# A nanobody against a DUF7480 domain protein

The target was a DUF7480 domain-containing protein from Enterobacterales, and the starting binder was a 122-residue nanobody. All structures and binding outcomes here were computed predictions, with nothing measured. Numbering is sequential along each chain rather than following an antibody scheme.

Target sequence: MVIKRYSALFFRGLTVPFVFLLAGCPGKGDQLQLDETTQVKLVSDSICFRITNPQDYQPAIISINLRGTPPKKQGFIDNPSLSIRSEQLCIPPSFYQFADNGKYIVDFVLTSAGNVDEPRKFVVGVGIDHGQVYNFPLTDKEILRPYGSIEVSE

Starting nanobody: EVQLQASGGGFVQPGGSLRLSCAASGSLLRFFVIGWFRQAPGKEREFVSAIITVGRGTSYYADSVKGRFTISRDNSKNTVYLQMNSLRAEDTATYYCAPPGGGHYGEAEAYWGQGTQVTVSS

The predicted pose of the binder on its target:
């Protein structure tokens, strides 16, 4: 269908909330794809993210930064030596060492050779407290998601 | 420290064309999406267009510019372009390139810079 690129008006599963999240664009127009988020847990010594319906998606970019790192100082890794296996993307300590009592924002982009037009971006709040790994909620400055999906406002 | 620099504005008559450039001082891949935004005096900033930096580069447009503006990217030059055709007086504004960030706040503000002025007048 020739209109796929232009008529991306039929964004996956989202209609009204995109309008409220787009900066300064209250009327109808193309709506940006929202970021996904997911659960994190410790598996052995690795920090693992649940990836539902992974198909042939694999990480193409990952960024791991302490919460509050200024945007222009944030690092990223292109083509990381990581893979999705058994519906998990795991970060072993040999790849990155998360400090105890730290709060991190981990984002990653997944790409698929079978779905070249549909990359997926995840943004996840990862906290470590006395060796326990937990999710923390993200603000509208940290993740792009439907208006009103954040129960606790910033 | 990565920077985004908007350029290519100018004076043009109605019906004319301009091409804006958004040059990154590093890899475009660090941004999942880069957008063009504009602000006229006394008005709120508004979304114009955006492009995804990976894969085929899906493009997004505000209704007010569809069919007249085309966004594109060249990852080898770390640059996003906005081709603006059939320009109208209401397209007069300062144009900014930035990631959209997480909604209305965050990363976009860090990258606004001075923007580039587009003036469409007889």
């Amino acid at each position: 269908m020739v209109i796929k690129r232009y008529s991306a008006l039929f964004f996956r599963g989202l209609t009204v909330p995109f309008v409220f999240l787009l900066a300064g664009c209250p009327g109808k127009g193309d709506q940006l794809q929202l970021d996904e988020t997911t659960q994190v847990k410790l598996v052995s010594d690795s920090i693992c993210f649940r990836i539902t319906n992974p198909q042939d998606y694999q990480p193409a970019i990952i960024s791991i930064n302490l919460r509050g790192t200024p945007p222009k100082k944030q690092g990223f890794i292109d083509n990381p030596s990581l893979s999705i296996r058994s519906e998990q993307l795991c970060i072993p300590p040999s790849f990155y060492q998360f400090a105890d009592n730290g709060k991190y924002i981990v984002d990653f982009v997944l790409t698929s050779a079978g779905n070249v037009d549909e990359p997926r971006k995840f943004v996840v709040g990862v906290g470590i407290d006395h060796g326990q790994v937990y999710n923390f909620p993200l603000t509208d400055k940290e993740i792009l998601r439907p208006y009103g999906s954040i129960e606790v406002s910033e | 420290e990565v920077q985004l620099q908007a350029s290519g504005g100018g004076f043009v008559q109605p019906g004319g064309s301009l091409r804006l450039s958004c040059a990154a001082s590093g890899s475009l891949l660090r941004f999942f999406v880069i957008g063009w935004f504009r602000q006229a005096p006394g008005k709120e900033r508004e979304f114009v267009s955006a492009i995804i930096t990976v894969g085929r580069g899906t493009s997004y447009y505000a209704d007010s510019v569809k069919g007249r503006f085309t966004i594109s990217r060249d990852n080898s030059k770390n640059t996003v372009y906005l081709q603006m055709n059939s320009l109208r007086a209401e397209d007069t504004a300062t144009y900014y390139c930035a990631p959209p960030g997480g909604g209305h706040y965050g990363e976009a503000e860090a990258y606004w810079g001075q923007g580039t002025q587009v003036t469409v007048s007889s």

At the start, the binder's Phe32 in CDR1 lay against target Val109, Pro119 and Lys121, while its Arg30 reached target Gln74 and Phe76. In CDR2, Ile52 and Val54 rested on target Pro119, and Arg56 formed a salt bridge with target Asp117. Framework residues from Tyr60 to Lys66 met the target's Lys28–Leu32 loop, and the end of CDR3 covered target Pro71 and Lys72. This design was the first lead, and each round mutated whichever lead was current.

## Round 1: positions 32 and 111

Tyrosine went in place of Phe32, which touched target Val109, Pro119 and Lys121, and histidine in place of Tyr111, which touched target Lys72. Here the mutations sharply lowered predicted binding. No reliable pose emerged. A hydroxyl may have been unwelcome on the largely nonpolar patch, but either mutation could have been responsible.

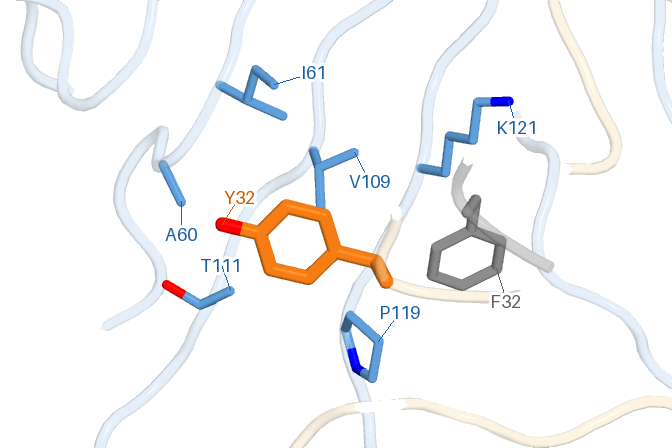
Tyrosine in place of Phe32 near target Val109, Pro119 and Lys121, with the old side chain gray, the new one orange and target residues blue. Here and below, any dashes link polar atoms that lie close in one sampled model; the text follows the consensus of the predictions, so the two can differ.

## Round 2: positions 59 and 102

Asparagine went in place of Ser59, which grazed target Asp30, and alanine in place of Gly102, which grazed the target's Asp140–Leu144 loop. Built from the current lead, this variant was predicted to bind about equally well and was not kept. Both new residues made only light contact, which probably explains the tolerance.

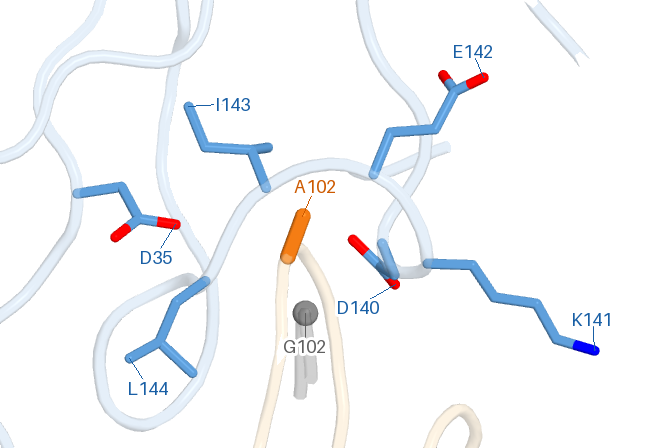
Alanine in place of Gly102, with target Asp35 and Asp140–Leu144.

## Round 3: position 32

Methionine went in place of Phe32, the ring on target Val109, Pro119 and Lys121. The model indicated a stronger interface, and this became the current lead.

The pose shifted. Met32 left Pro119, kept Val109 and Lys121, and reached target Ile61, Ile62, Ser63 and Asp107. Binder Val33 gained packing on target Leu34 and Lys121, although binder Val54 and Tyr60 lost contacts. A flexible hydrophobic chain apparently fitted along the target's strands in a way the rigid ring had not.

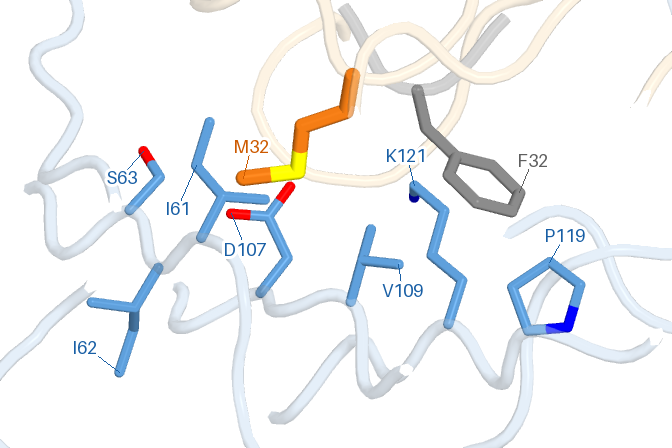
Methionine in place of Phe32, with target Ile61, Ser63, Asp107, Val109 and Lys121.

## Round 4: positions 52 and 105

Glutamine went in place of Ile52, which rested on target Pro119, and tryptophan in place of Tyr105, which brushed target Pro71 and Gln74. Here predicted binding fell steeply. The complex could not be placed with confidence, so neither the added polarity nor the added bulk could be singled out.

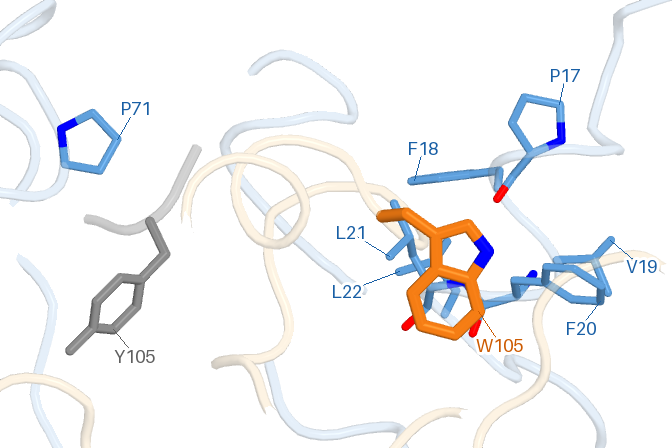
Tryptophan in place of Tyr105, overlaid on the earlier design's pose, with target Pro17–Leu22 and Pro71.

## Round 5: positions 100 and 105

Alanine went in place of Pro100, which lay against target Leu32 and Leu144, and tryptophan in place of Tyr105, at the edge of target Pro71 and Gln74. The variant was predicted to be a much weaker binder than the current lead.

Ala100 only grazed Leu32, Trp105 only grazed target Asp107, and binder Gly102 lost its backbone hydrogen bond with target Lys141. Tryptophan had now appeared in two heavy losses, making it a suspect, though it was never tested alone.

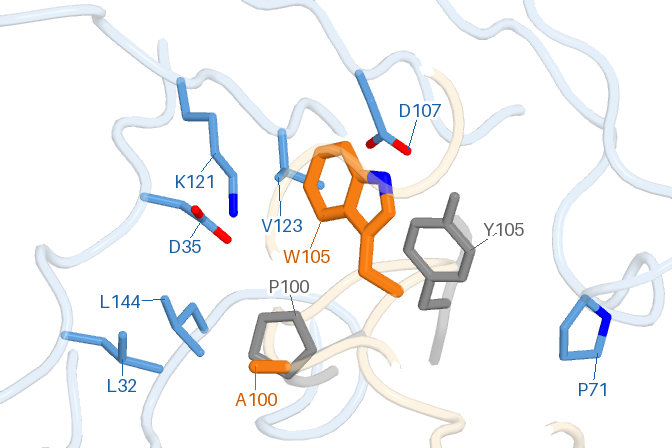
Tryptophan in place of Tyr105 and alanine in place of Pro100, with target Leu32, Pro71, Asp107 and Leu144.

## Round 6: positions 33 and 111

Aspartate went in place of Val33, which touched target Leu34 and Lys121. Arginine went in place of Tyr111, which lay on target Lys72 and hydrogen-bonded to the Pro71 backbone. According to the model, the interface weakened greatly. No dependable pose was found. A carboxylate beside leucine and a positive charge beside lysine were both plausible liabilities.

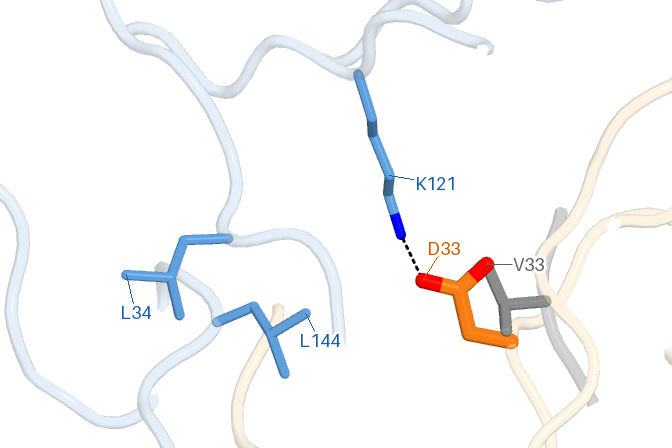
Aspartate in place of Val33, with target Leu34, Lys121 and Leu144.

## Round 7: position 52

Glutamine went in place of Ile52, the side chain on target Pro119, this time alone. Here the mutation lowered predicted binding by a wide margin.

Gln52 still touched Pro119, but the pose moved and binder Met32 lost target Ile61, Ile62 and Ser63. A polar amide was probably a poor substitute for a branched hydrocarbon beside proline. This mutation could by itself have accounted for round 4.

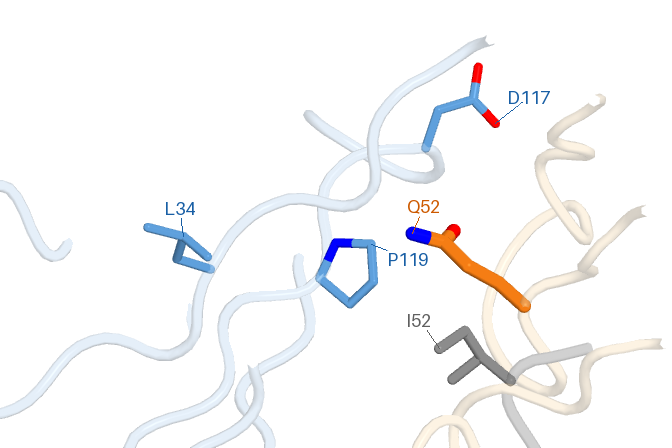
Glutamine in place of Ile52, with target Leu34, Asp117 and Pro119.

## Round 8: positions 32 and 100

Phenylalanine went in place of Met32, which stretched from target Ile61 to Lys121, and alanine in place of Pro100, which touched target Leu32 and Leu144. The variant was predicted to be the stronger binder and became the current lead.

In the shifted pose, Phe32 met target Gln33, Val109, Pro119 and Lys121, and binder Val54 regained Pro119. This lead differed from the start only by Ala100, so alanine was favored over proline when Phe32 was present. Since Ala100 merely brushed Leu32, its contacts did not explain the gain; it may have relaxed CDR3.

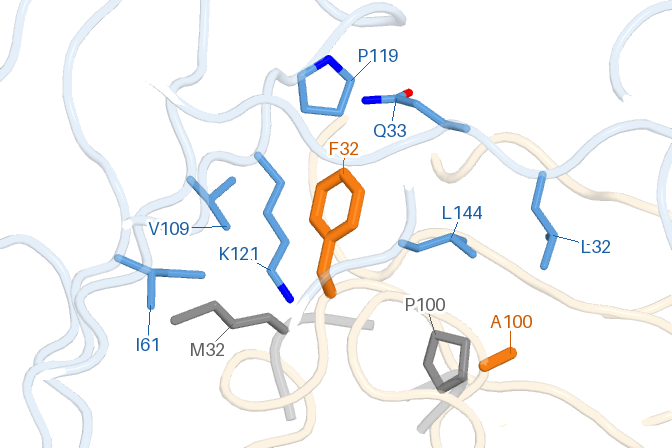
Phenylalanine in place of Met32 and alanine in place of Pro100, with target Leu32, Gln33, Val109, Pro119 and Lys121.

## Round 9: positions 54 and 103

Leucine went in place of Val54, which sat on target Thr111 and Pro119, and leucine in place of Gly103, which skimmed target Lys141–Leu144. The model gave a far weaker interface.

Leu54 packed on target Val109 instead, Leu103 made only glancing contacts, and binder Arg30 lost its hydrogen bond to target Gln74. A side chain at 103 may have crowded the loop, but the two effects were not separated.

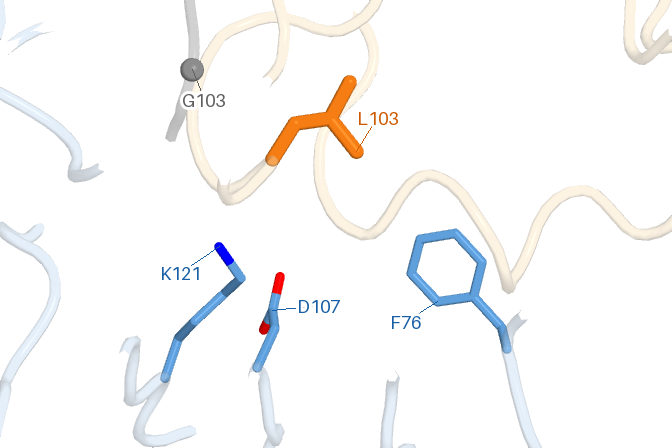
Leucine in place of Gly103, with the old binder overlaid on the new pose, near target Phe76, Asp107 and Lys121.

## Round 10: positions 29 and 54

Serine went in place of Leu29, which lightly touched target Ile61 and Asp78, and phenylalanine in place of Val54, on target Thr111 and Pro119. Here the pair raised predicted binding, and both were carried forward in the current lead.

Ser29 stayed peripheral, while Phe54 spanned target Val109, Thr111 and Pro119. As the pose shifted, binder Gly103 gained backbone hydrogen bonds with target Asp140 and Ile143, and Arg56 gained one to target Asp117. Fuller coverage by the ring was a plausible reason, though serine may have contributed.

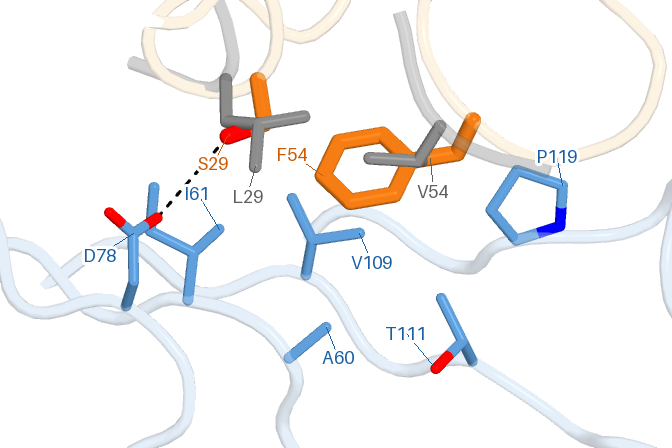
Phenylalanine in place of Val54 and serine in place of Leu29, with target Ile61, Asp78, Val109, Thr111 and Pro119.

## Round 11: positions 30 and 32

Tyrosine went in place of Arg30, which lay on target Phe76 and hydrogen-bonded to the Pro71 backbone. Tryptophan went in place of Phe32, on target Gln33, Val109, Pro119 and Lys121. The variant was predicted to bind far more weakly than the current lead. Its pose was uncertain, but losing arginine's polar reach or overfilling the site at 32 could each have mattered.

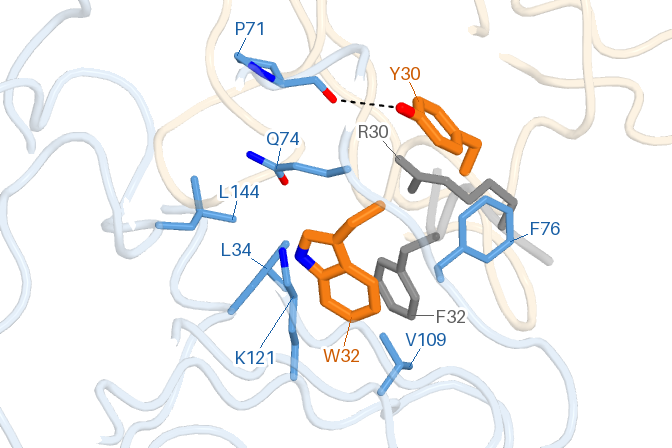
Tryptophan in place of Phe32 and tyrosine in place of Arg30, with target Pro71, Phe76, Val109 and Lys121.

## Round 12: positions 32 and 111

Lysine went in place of Phe32, the ring on the target's Val109–Pro119 patch, and tryptophan in place of Tyr111, on target Lys72. The modelled interface was much weaker.

Lys32 formed a salt bridge with target Asp107 but lost Gln33, Pro119 and Lys121, while Trp111 touched target Pro71 and Lys72. The pose changed, and binder Gly103 lost its bonds to target Asp140 and Ile143. The new charge pair apparently could not repay these losses.

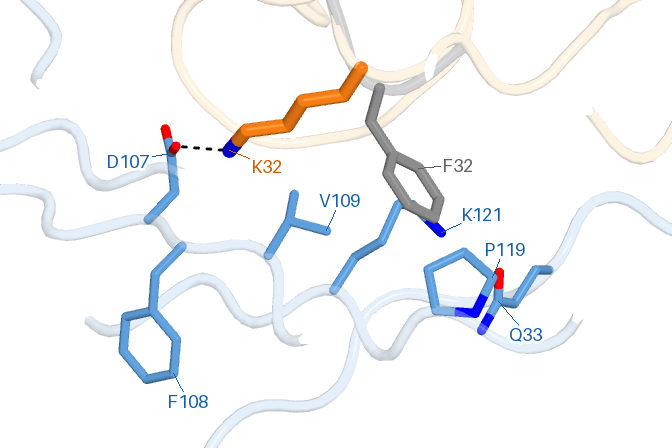
Lysine in place of Phe32, with target Asp107, Val109, Pro119 and Lys121.

## Round 13: positions 54 and 100

Valine went in place of Phe54, which covered target Val109, Thr111 and Pro119, and aspartate in place of Ala100, which brushed target Leu32. Here predicted binding dropped heavily.

Val54 kept only Pro119, Asp100 found no steady partner, and binder Phe32 and Ile52 slipped off target Gln33. Reduced packing and an unpaired charge may both have contributed.

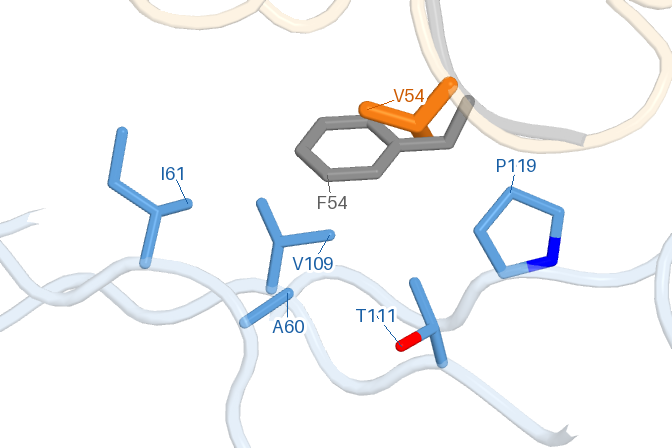
Valine in place of Phe54, with target Val109, Thr111 and Pro119.

## Round 14: positions 52 and 103

Phenylalanine went in place of Ile52, which touched target Gln33, and arginine in place of Gly103, whose backbone bonded to target Asp140 and Ile143. Against the current lead, this was predicted to be a far weaker binder.

Phe52 reached target Gln33 and Pro119, but binder Phe32 lost Gln33. Arg103 lost the backbone bonds and formed no salt bridge with the acidic loop. As in round 9, glycine may have been needed for a close approach.

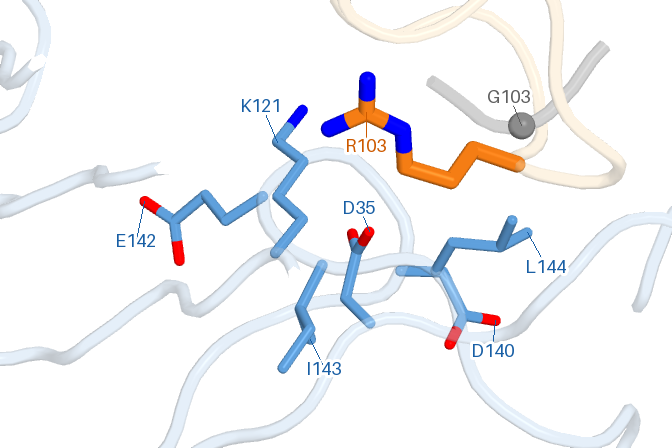
Arginine in place of Gly103, with target Asp140, Glu142, Ile143 and Leu144.

## Round 15: position 54

Arginine went in place of Phe54, the ring across target Val109, Thr111 and Pro119. The model showed a greatly weakened interface.

Arg54 left that patch for target Ile61 and a salt bridge with target Asp78. The binder shifted, losing packing on target Gln33 and the salt bridge from its Glu1 to target Lys72. This single mutation suggested that nonpolar coverage here was worth more than a charge pair nearby.

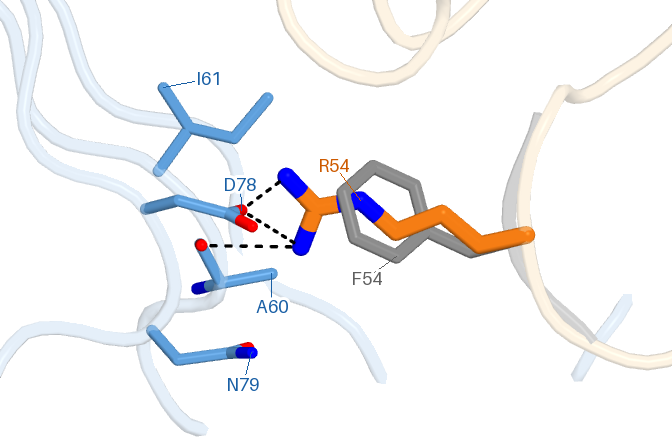
Arginine in place of Phe54, with the old binder overlaid on the new pose, near target Ile61 and Asp78.

## Round 16: position 30

Alanine went in place of Arg30, which lay on target Phe76 and bonded to the Pro71 backbone. Here the mutation markedly lowered predicted binding.

Ala30 still touched Phe76 but could not make the hydrogen bond. The pose moved, breaking the bonds from binder Glu1, Asp63 and Gly103 to target Lys72, Lys28 and Asp140, respectively. Arginine's long, polar side chain probably helped set the orientation of the whole binder.

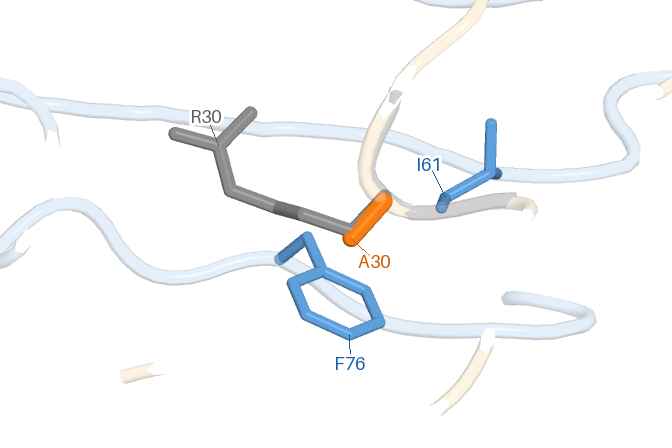
Alanine in place of Arg30, with the old binder overlaid on the new pose, near target Ile61 and Phe76.

## Round 17: positions 54 and 56

Valine went in place of Phe54, on target Val109, Thr111 and Pro119, and glycine in place of Arg56, the salt-bridge partner of target Asp117. The variant was predicted to be weaker than the current lead.

Val54 lost Val109, and Gly56 traded the salt bridge for a backbone bond with target Val116. Binder Thr58 and His104 gained hydrogen bonds, which may have cushioned the loss. Valine's milder showing here also cast suspicion on Asp100 in round 13.

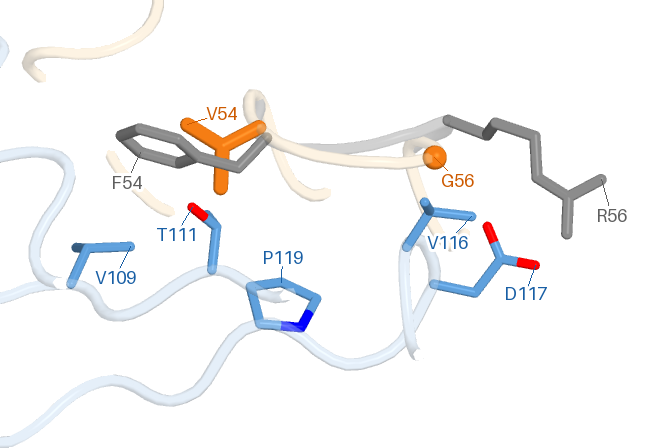
Valine in place of Phe54 and glycine in place of Arg56, with the old binder overlaid on the new pose, near target Val109, Val116, Asp117 and Pro119.

## Round 18: positions 32 and 59

Glycine went in place of Phe32, on target Gln33, Val109, Pro119 and Lys121, and aspartate in place of Ser59, which grazed target Asp30. The model pointed to a much weaker interface. No credible pose remained. Glycine removed a central hydrophobic side chain, and Asp59 may also have repelled Asp30.

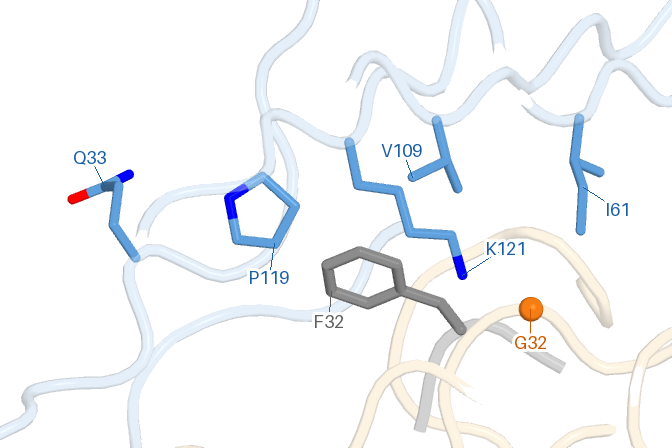
Glycine in place of Phe32, with target Gln33, Val109, Pro119 and Lys121.

## What this target wants from a binder

The best design came from round 10, with serine in place of Leu29, phenylalanine in place of Val54 and alanine in place of Pro100. It was predicted to bind far better than the start, with a confidently modelled interface.

Final nanobody: EVQLQASGGGFVQPGGSLRLSCAASGSLSRFFVIGWFRQAPGKEREFVSAIITFGRGTSYYADSVKGRFTISRDNSKNTVYLQMNSLRAEDTATYYCAPAGGGHYGEAEAYWGQGTQVTVSS

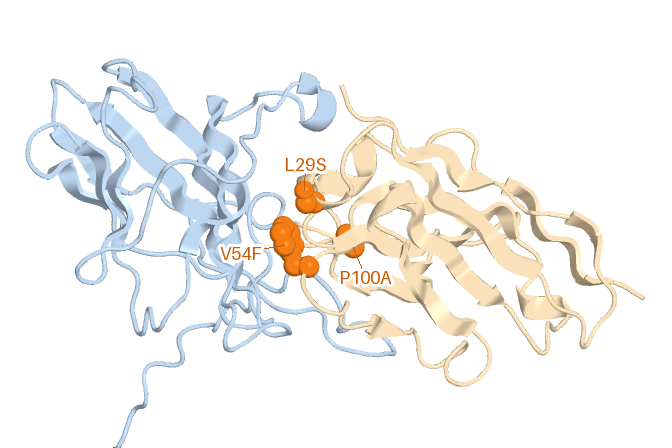
The final complex, with the target pale blue, the binder pale orange and side chains that differ from the start as orange spheres.

The predictions favored hydrophobic cover over target Val109, Thr111 and Pro119, supplied by binder Phe32 and Phe54. Methionine also served at 32, and isoleucine was preferred to glutamine at 52. Around this center, they favored binder Arg30 reaching the target's Pro71 backbone and, less certainly, Arg56 pairing with target Asp117. Small residues suited CDR3: alanine at 100 alongside Phe32, and probably glycine at 103, whose backbone bonded to the target's Asp140 loop. The binder's Tyr60, Tyr61, Asp63 and Lys66 held the target's Lys28–Leu32 loop but were never varied.

The clearest things to avoid were glutamine at 52, arginine at 54 and shortening Arg30 to alanine. Paired mutations also cautioned against charge or a large size change at 32, bulk at 103 or 105, aspartate at 100, and replacing Tyr111 beside target Lys72. In these predictions, new salt bridges did not make up for leaving the hydrophobic patch.